# Nanobody variants against 3-oxoacyl-ACP reductase

The starting design is a nanobody that lays its CDR3 across loops and helices of 3-oxoacyl-ACP reductase, with support from CDR1, CDR2 and one face of the framework.

Target: MSTILITGATSGLGRYVAFELVRSGHTVLAHGRDPGRTEQLVAELRTEGDAEGFVADLASLTQVRELGERVAGAHPGLDVLINNAGVGAGASGAGRELSADGHELRLAVNYLAPVVLTRALLPVLRANPPARVVNVGSVGQEPLDFDDIEFRRGYDGFAAYRRAKFALAAHTFALAEELADSGVSVNVLHPATFMDTAMVREGGVTPWNSVADGAPGVLALATKDMGTGNYFDGTDRARAHEATYDREVQKRLSAVTDQLLAL

Starting nanobody: QVQLVESGGGVVQPGRSLRLSCAASGFTFDFDVAGWYRQAPGKQRELVASIPLITGKINYADSVKGRFTISRDNSKNTMYLQMNSLKPEDTAVYYCAKIVEGSLTQVLYYWGQGTQVTVSS

Predicted starting complex, target first:
Amino acid sequence: MSTILITGATSGLGRYVAFELVRSGHTVLAHGRDPGRTEQLVAELRTEGDAEGFVADLASLTQVRELGERVAGAHPGLDVLINNAGVGAGASGAGRELSADGHELRLAVNYLAPVVLTRALLPVLRANPPARVVNVGSVGQEPLDFDDIEFRRGYDGFAAYRRAKFALAAHTFALAEELADSGVSVNVLHPATFMDTAMVREGGVTPWNSVADGAPGVLALATKDMGTGNYFDGTDRARAHEATYDREVQKRLSAVTDQLLAL
Amino acid sequence: QVQLVESGGGVVQPGRSLRLSCAASGFTFDFDVAGWYRQAPGKQRELVASIPLITGKINYADSVKGRFTISRDNSKNTMYLQMNSLKPEDTAVYYCAKIVEGSLTQVLYYWGQGTQVTVSS
């Protein structure tokens, strides 16, 4: 049985996974952005097993660091981190948005927050082998423009989403290499192509998947030996965008990430 | 502007083959998902085949597995559907689609105009 932090647990895939984990006897540390929804989720989870809530806005790196410190302090036995929280592309044609720290919003929440949270929790994870970091990625992956990492020119929310998920995959592979001897695995997956939404139904099309179809891959990566430094399509090992494996891309990403976080 | 133009439809006898083409402009076949859908009279538009452009893990509808093959030629920015052993049940308007993921619960579809395939004796 594991002690598992899952971000973005108050709705959708995160909520579904949190319930499956607590029903399996794991201690679930459920993160949400909204205090009320997080409190309600925890009350529901506690009818099934051990759960505790943590509130943070992942668009604030200060709050992300504080989240990591609070979890590490309260739960020195933490052995699984699921970076599930994310912000979508927004409406088609919607403009560029900024985080509290002045970073492009999708970059901040979908990439920088997982990086900061994972770094904050690494000491605790290393102390509890076998430990696991699960990064919820995407089938949509677009190479970064290192001359415009903040996407100030020609902004498109869908491209920003794809670029952030590309960065998360490249970071996953680099971090897994760094941690190869530590007992900490780092993996990334596309859970499922979703599914039962208004947008999937807009042209009269049949939905492919439900939220439940996205859970098996996340659960497998959180609870089983799936190796390290891998990308999964659901439960199936697959290849991410070829450039995410490029060592020079990974080095450039690491350098720019350190610069962004020092600001 | 994303534009998708299908071609290659027609009338064929059962057991014969057709190859559909989808020429794309305004995007490259590098990111997201591309696919073929079809709509028979009085039915909803249904997936025929899809290809996630990064992973290449092709998905086929059960009704076409082993008979249809999706492929792409990035040099021509074109996607294909090779349809072998055609049956009357394959009669439909076939649509090329780009499927853009905006989150785990948000997708956008860009549709072509469609091309008619009719399988009859």

Numbering runs sequentially along each chain, without an antibody scheme. CDR3 meets the target's aromatic Phe158, Tyr161 and Phe194, while the framework leans on target Val205 and Trp208. Binder Asp32 and Lys57 form salt bridges with target Arg162 and Asp236, respectively. All structures and rankings here come from prediction, not measurement.

## Round 1: V100G/L104R

In CDR3, Val100 rests on target Phe158, and Leu104 on target Pro191 and Phe194. With both replaced, predicted affinity is far lower than for the start, and no reliable binding mode emerges. Glycine removes a nonpolar side chain and arginine brings charge to a hydrophobic patch, so either could be responsible.

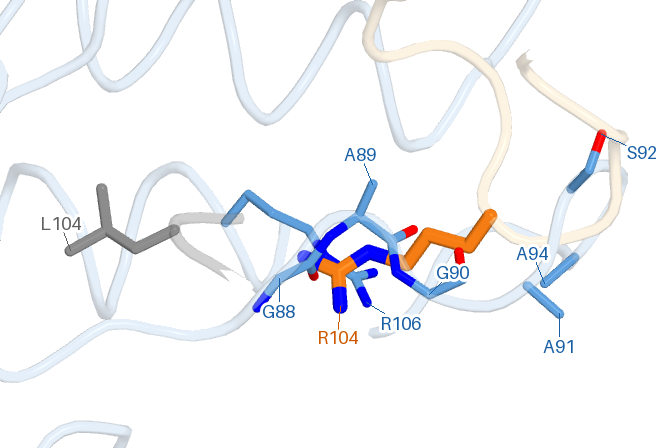
L104R laid onto the earlier pose near target Ala89, Gly90 and Arg106, with the old side chain gray, the new one orange and the target blue. Only one of the repeated predictions is pictured each time, with dashes for its possible hydrogen bonds; the discussion ignores those that don't recur across predictions.

## Round 2: T55W/L104V

Thr55 in CDR2 only grazes target Asp233 and Arg239, while binder Leu104 lies against target Pro191 and Phe194. The pair lowers predicted affinity and leaves the pose uncertain. Valine may lack leucine's reach, or tryptophan may crowd CDR2.

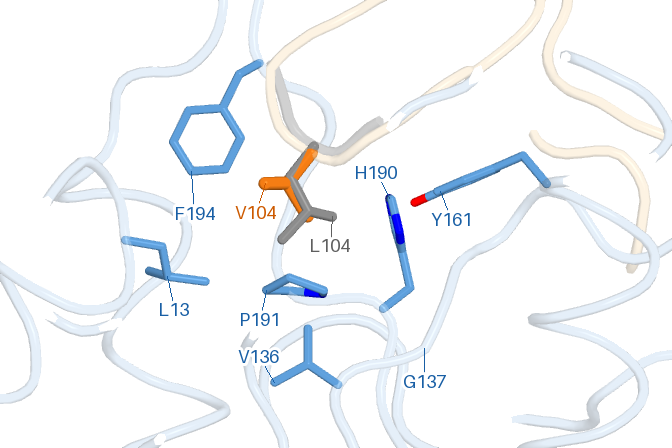
L104V with target Leu13, Pro191 and Phe194.

## Round 3: V107L/Y109H

CDR3's Val107 brushes target Phe194, Met199 and Val200, and its neighbour Tyr109 sits against that same valine. Predicted affinity is higher, making this the running best. Leu107 now presses on target Phe194 and Trp208, while His109 just reaches target Val205. Better hydrophobic packing at 107 may help, as may a smaller ring at 109, but the effects are not separated.

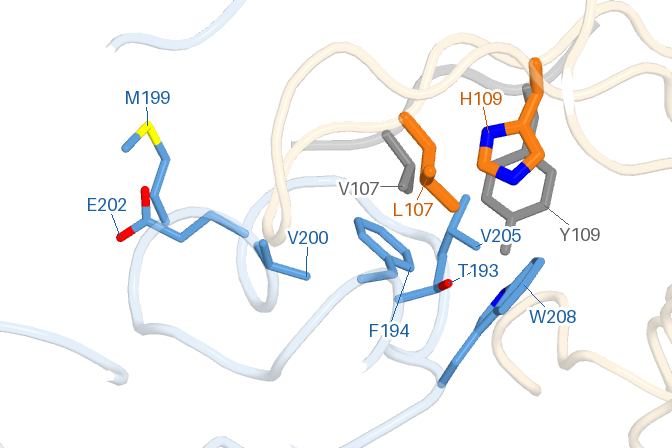
V107L/Y109H with target Phe194, Val200, Val205 and Trp208.

## Round 4: F31W/H109Y

In the running best, CDR1's Phe31 skims target Arg162, and CDR3's His109 skims target Val205. Enlarging both rings gives lower predicted affinity. Trp31 remains peripheral, and the restored Tyr109 settles on target Met195. These contacts do not explain the loss.

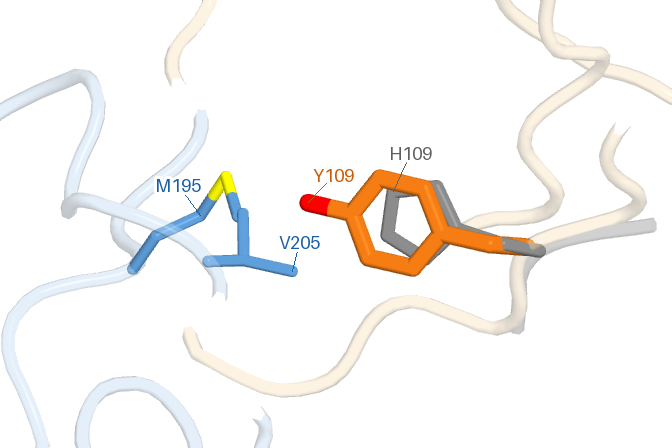
H109Y with target Met195 and Val205.

## Round 5: D32Y/S103I/Q106K/L107V

Binder Asp32 pairs with target Arg162, and binder Ser103 touches target Tyr161. In CDR3, Gln106 hydrogen-bonds to the target backbone at Ala89 and Gly90, and Leu107 covers target Phe194 and Trp208. Predicted affinity falls sharply, with no dependable pose. Removing a salt bridge and a hydrogen-bonding amide together is a plausible cause, though any of the replacements could contribute.

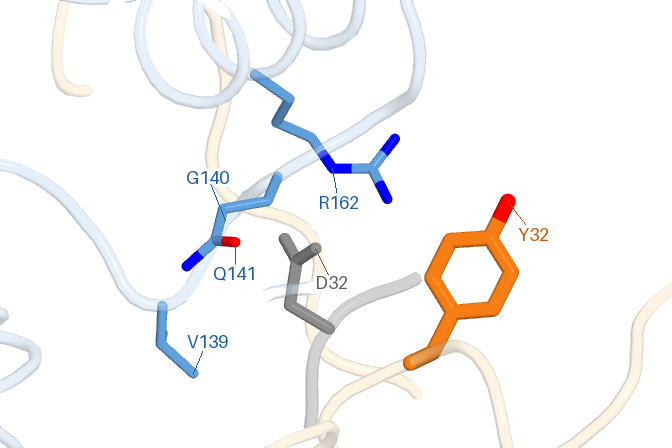
D32Y laid onto the earlier pose beside target Val139, Gly140 and Arg162.

## Round 6: D30G/F31Y/S103N

CDR1's Asp30 and Phe31 lie at the fringe of target Arg162, while CDR3's Ser103 meets target Tyr161. This variant has much lower predicted affinity and cannot be placed reliably. Glycine may loosen CDR1, or asparagine may fit poorly where the smaller serine sits.

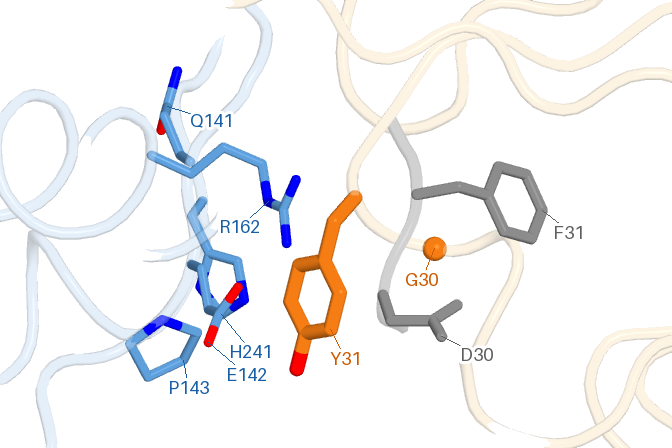
D30G/F31Y with target Glu142, Pro143 and Arg162.

## Round 7: V100W/E101N/L108W

Within CDR3, Val100 and Leu108 both contact target Phe158, and Glu101 hydrogen-bonds to target Ser138. Predicted affinity is far lower, and the new contacts are unresolved. Two indole rings may be too much bulk around one phenylalanine, although the effect of Asn101 is unknown.

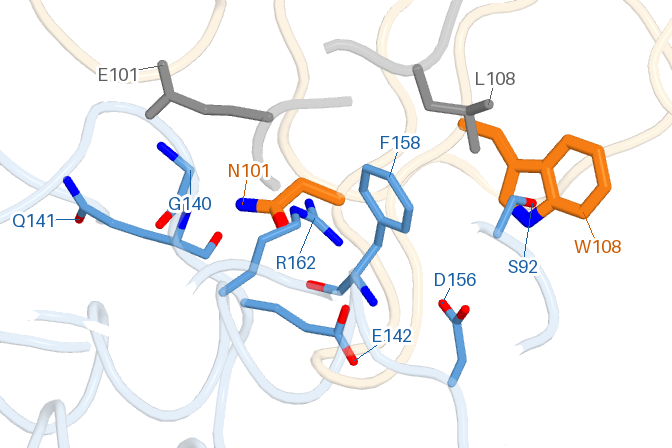
E101N/L108W laid onto the earlier pose near target Gln141, Phe158 and Arg162.

## Round 8: D32N/L108W

Binder Asp32 nestles against target Val139 and Gly140 while pairing with Arg162, and binder Leu108 leans on target Phe158. The result is a large drop in predicted affinity, without a credible pose. Asparagine keeps roughly aspartate's shape but loses its charge, so the cause could be electrostatic, steric at 108, or both.

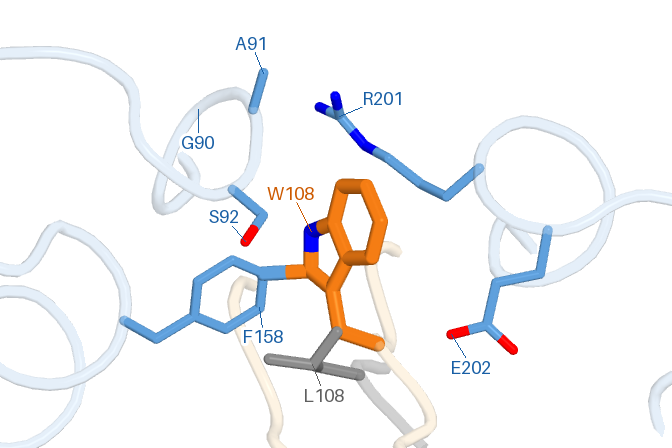
L108W with target Ala91, Ser92 and Phe158.

## Round 9: V33N/I99V/S103Y/L108V

Binder Val33 and Ile99 share target Trp208, while CDR3's Ser103 and Leu108 touch target Tyr161 and Phe158, respectively. Predicted affinity comes out much lower, and no clear arrangement is found. Shortening two hydrophobic side chains and making another polar probably weakens packing, and Tyr103 may add crowding.

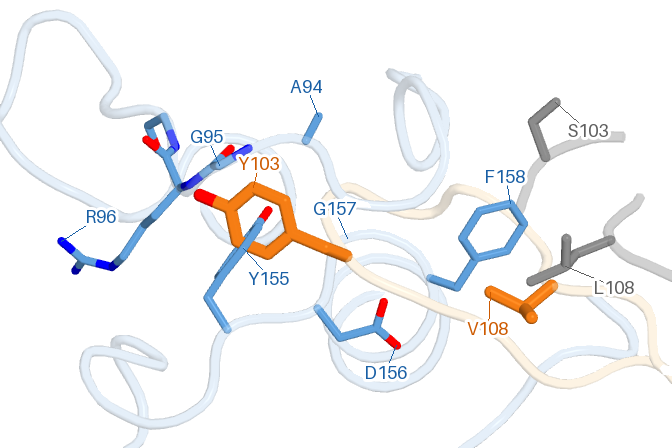
S103Y/L108V laid onto the earlier pose near target Arg96, Tyr155 and Phe158.

## Round 10: V33Q/V100I/L107Y/L108D

All these binder positions face target aromatics: Val33 meets Trp208, Val100 and Leu108 meet Phe158, and Leu107 spans Phe194 and Trp208. Replacing them leaves predicted affinity far lower and the pose undefined. The cost of burying polar Gln33 and charged Asp108 against these rings is one likely explanation.

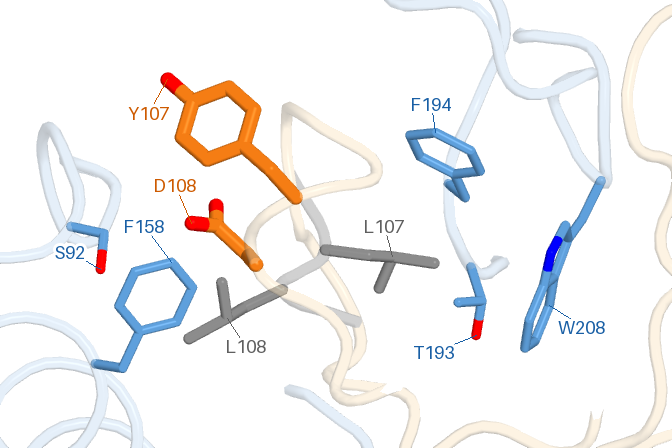
L107Y/L108D laid onto the earlier pose beside target Phe158, Phe194 and Trp208.

## Round 11: F29W/D32Q/G56R/K57R

Binder Phe29 and Gly56 lightly touch target Arg162 and Asp233, respectively, while binder Asp32 and Lys57 supply the salt bridges to target Arg162 and Asp236. Predicted affinity drops steeply, with no trustworthy model of the complex. Losing an acid and adding positive charge may be unfavorable near the target's arginines.

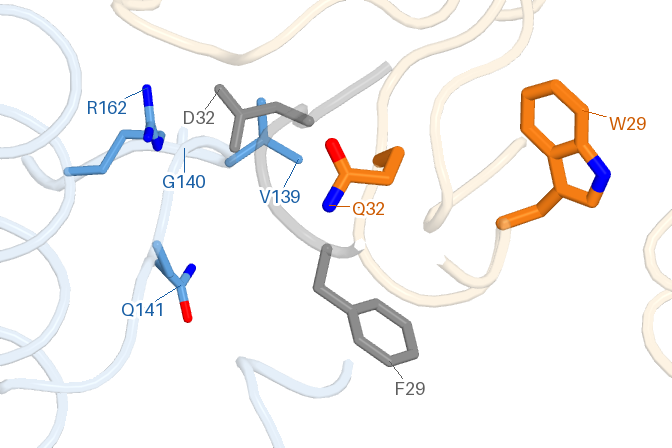
F29W/D32Q with target Val139, Gln141 and Arg162.

## Round 12: F31W/T55S/E101Y

The running best is still the round 3 design. Its Phe31 grazes target Arg162, its Thr55 rests on target Ala238, and its Glu101 hydrogen-bonds to target Ser138. The variant has higher predicted affinity, and all three replacements are carried forward.

Tyr101 lies against target Val139 and His190 and hydrogen-bonds to the backbone of Phe194. Ser55 keeps target Ala238 and adds packing and a hydrogen bond to the Arg239 backbone, while Trp31 stays marginal. The gains at 55 and 101 plausibly outweigh the loss of binder Lys57's salt bridge to target Asp236.

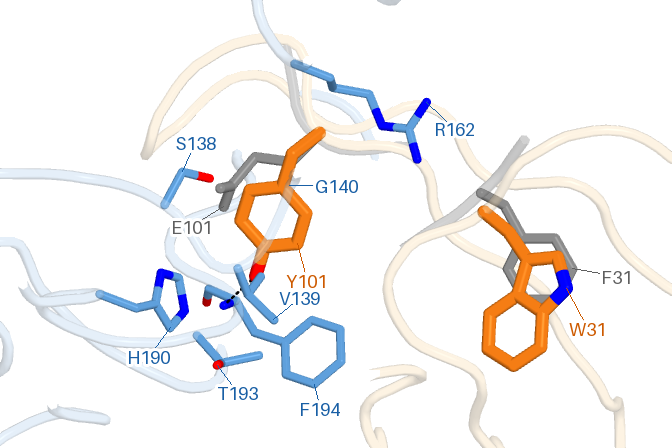
F31W/E101Y with target Val139, Arg162, His190 and Phe194.

## Round 13: Y101L/L107Y

This exchange moves a tyrosine along CDR3. Tyr101 contacts target Val139, His190 and the Phe194 backbone, while Leu107 rests against target Phe194. Predicted affinity is lower, so the round 12 design stays.

Tyr107 reaches target Thr193, Phe194 and Val200 and takes over the hydrogen bond, but Leu101 retains only target Val139. In CDR1, Trp31 gains packing as Asp32 and Val33 lose some. The ring therefore seems more useful at 101, where it reaches target His190.

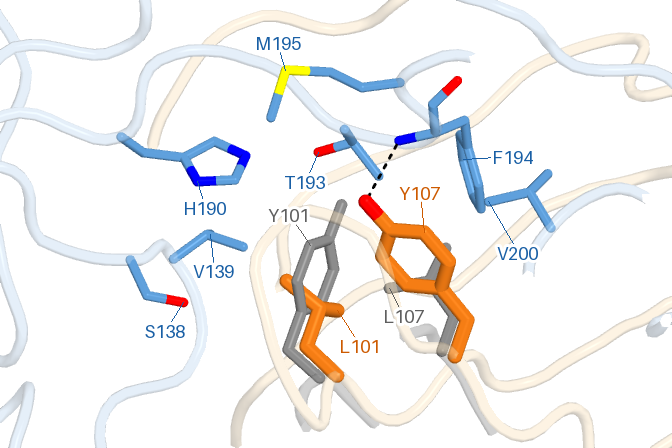
Y101L/L107Y with target Val139, His190, Phe194 and Val200.

## Round 14: P52T/I54V/K57I/L107V

In CDR2, Pro52 brushes target Val139, Ile54 contacts target Val139, Tyr231, Ala240 and His241, and Lys57 makes a backbone hydrogen bond to target Asp233. CDR3's Leu107 sits on target Phe194. Predicted affinity rises, and the variant becomes the running best.

The pose shifts. Thr52 closes on target Val139, Val54 meets target Gln141, Ala240 and His241, and Ile57 leans on target Asp233. Val107 still reaches target Phe194. Binder Trp31 now spreads over target Gln141, Glu142 and Pro143, although binder Asp32 and Ser55 give up some packing. A reshaped CDR2 may let the whole nanobody seat better, but no single replacement can take the credit.

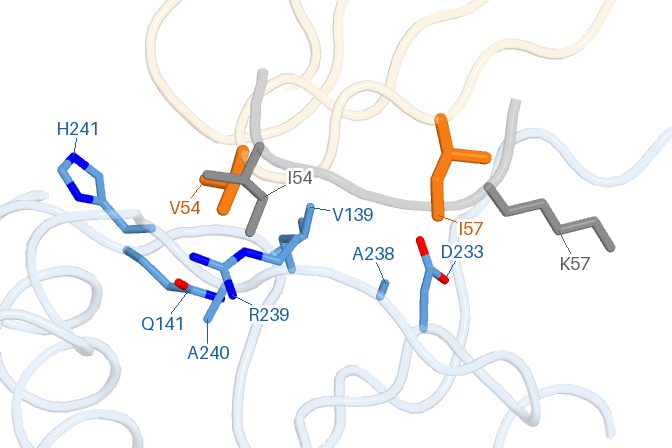
I54V/K57I with target Gln141, Asp233, Ala240 and His241.

## The resulting design: F31W/P52T/I54V/T55S/K57I/E101Y/Y109H

The round 14 variant is the overall best, with far higher predicted affinity than the start and a confidently modelled interface. It combines rounds 3, 12 and 14, with position 107 back at valine.

Final nanobody: QVQLVESGGGVVQPGRSLRLSCAASGFTFDWDVAGWYRQAPGKQRELVASITLVSGIINYADSVKGRFTISRDNSKNTMYLQMNSLKPEDTAVYYCAKIVYGSLTQVLHYWGQGTQVTVSS

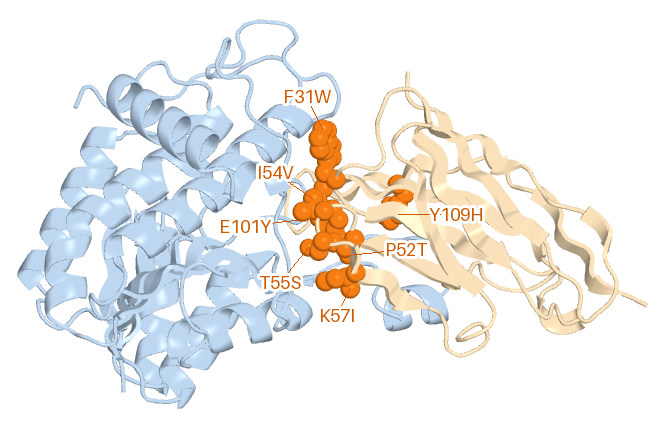
The final complex, with the target pale blue, the binder pale orange and side chains that differ from the start as orange spheres.

## What this target wants from a binder

The predictions favor a CDR3 that sets moderately sized aliphatic side chains against nonpolar surfaces: Val100 and Leu108 on target Phe158, Leu104 on target Leu13 and Pro191, and valine or leucine at 107 on target Phe194. They also favor hydrogen bonds to the target backbone, made by binder Asp32, Ser55, Tyr101, Gly102 and Gln106. Tyrosine suits 101, apparently because it supplies both packing and a hydrogen bond.

Around this core, the best model has a broad aromatic at binder position 31, compact residues at 52, 54 and 55, and histidine at 109. Binder Val33, Tyr37, Leu47 and Ile99 gather around target Met195.

The predictions disfavor variants that replace Asp32, enlarge Ser103, or alter Val100, Leu104 or Leu108. Those replacements always come with others, so each warning is tentative. Neither starting salt bridge appears in the best model, which suggests that fit and backbone hydrogen bonding matter more here than charge pairing.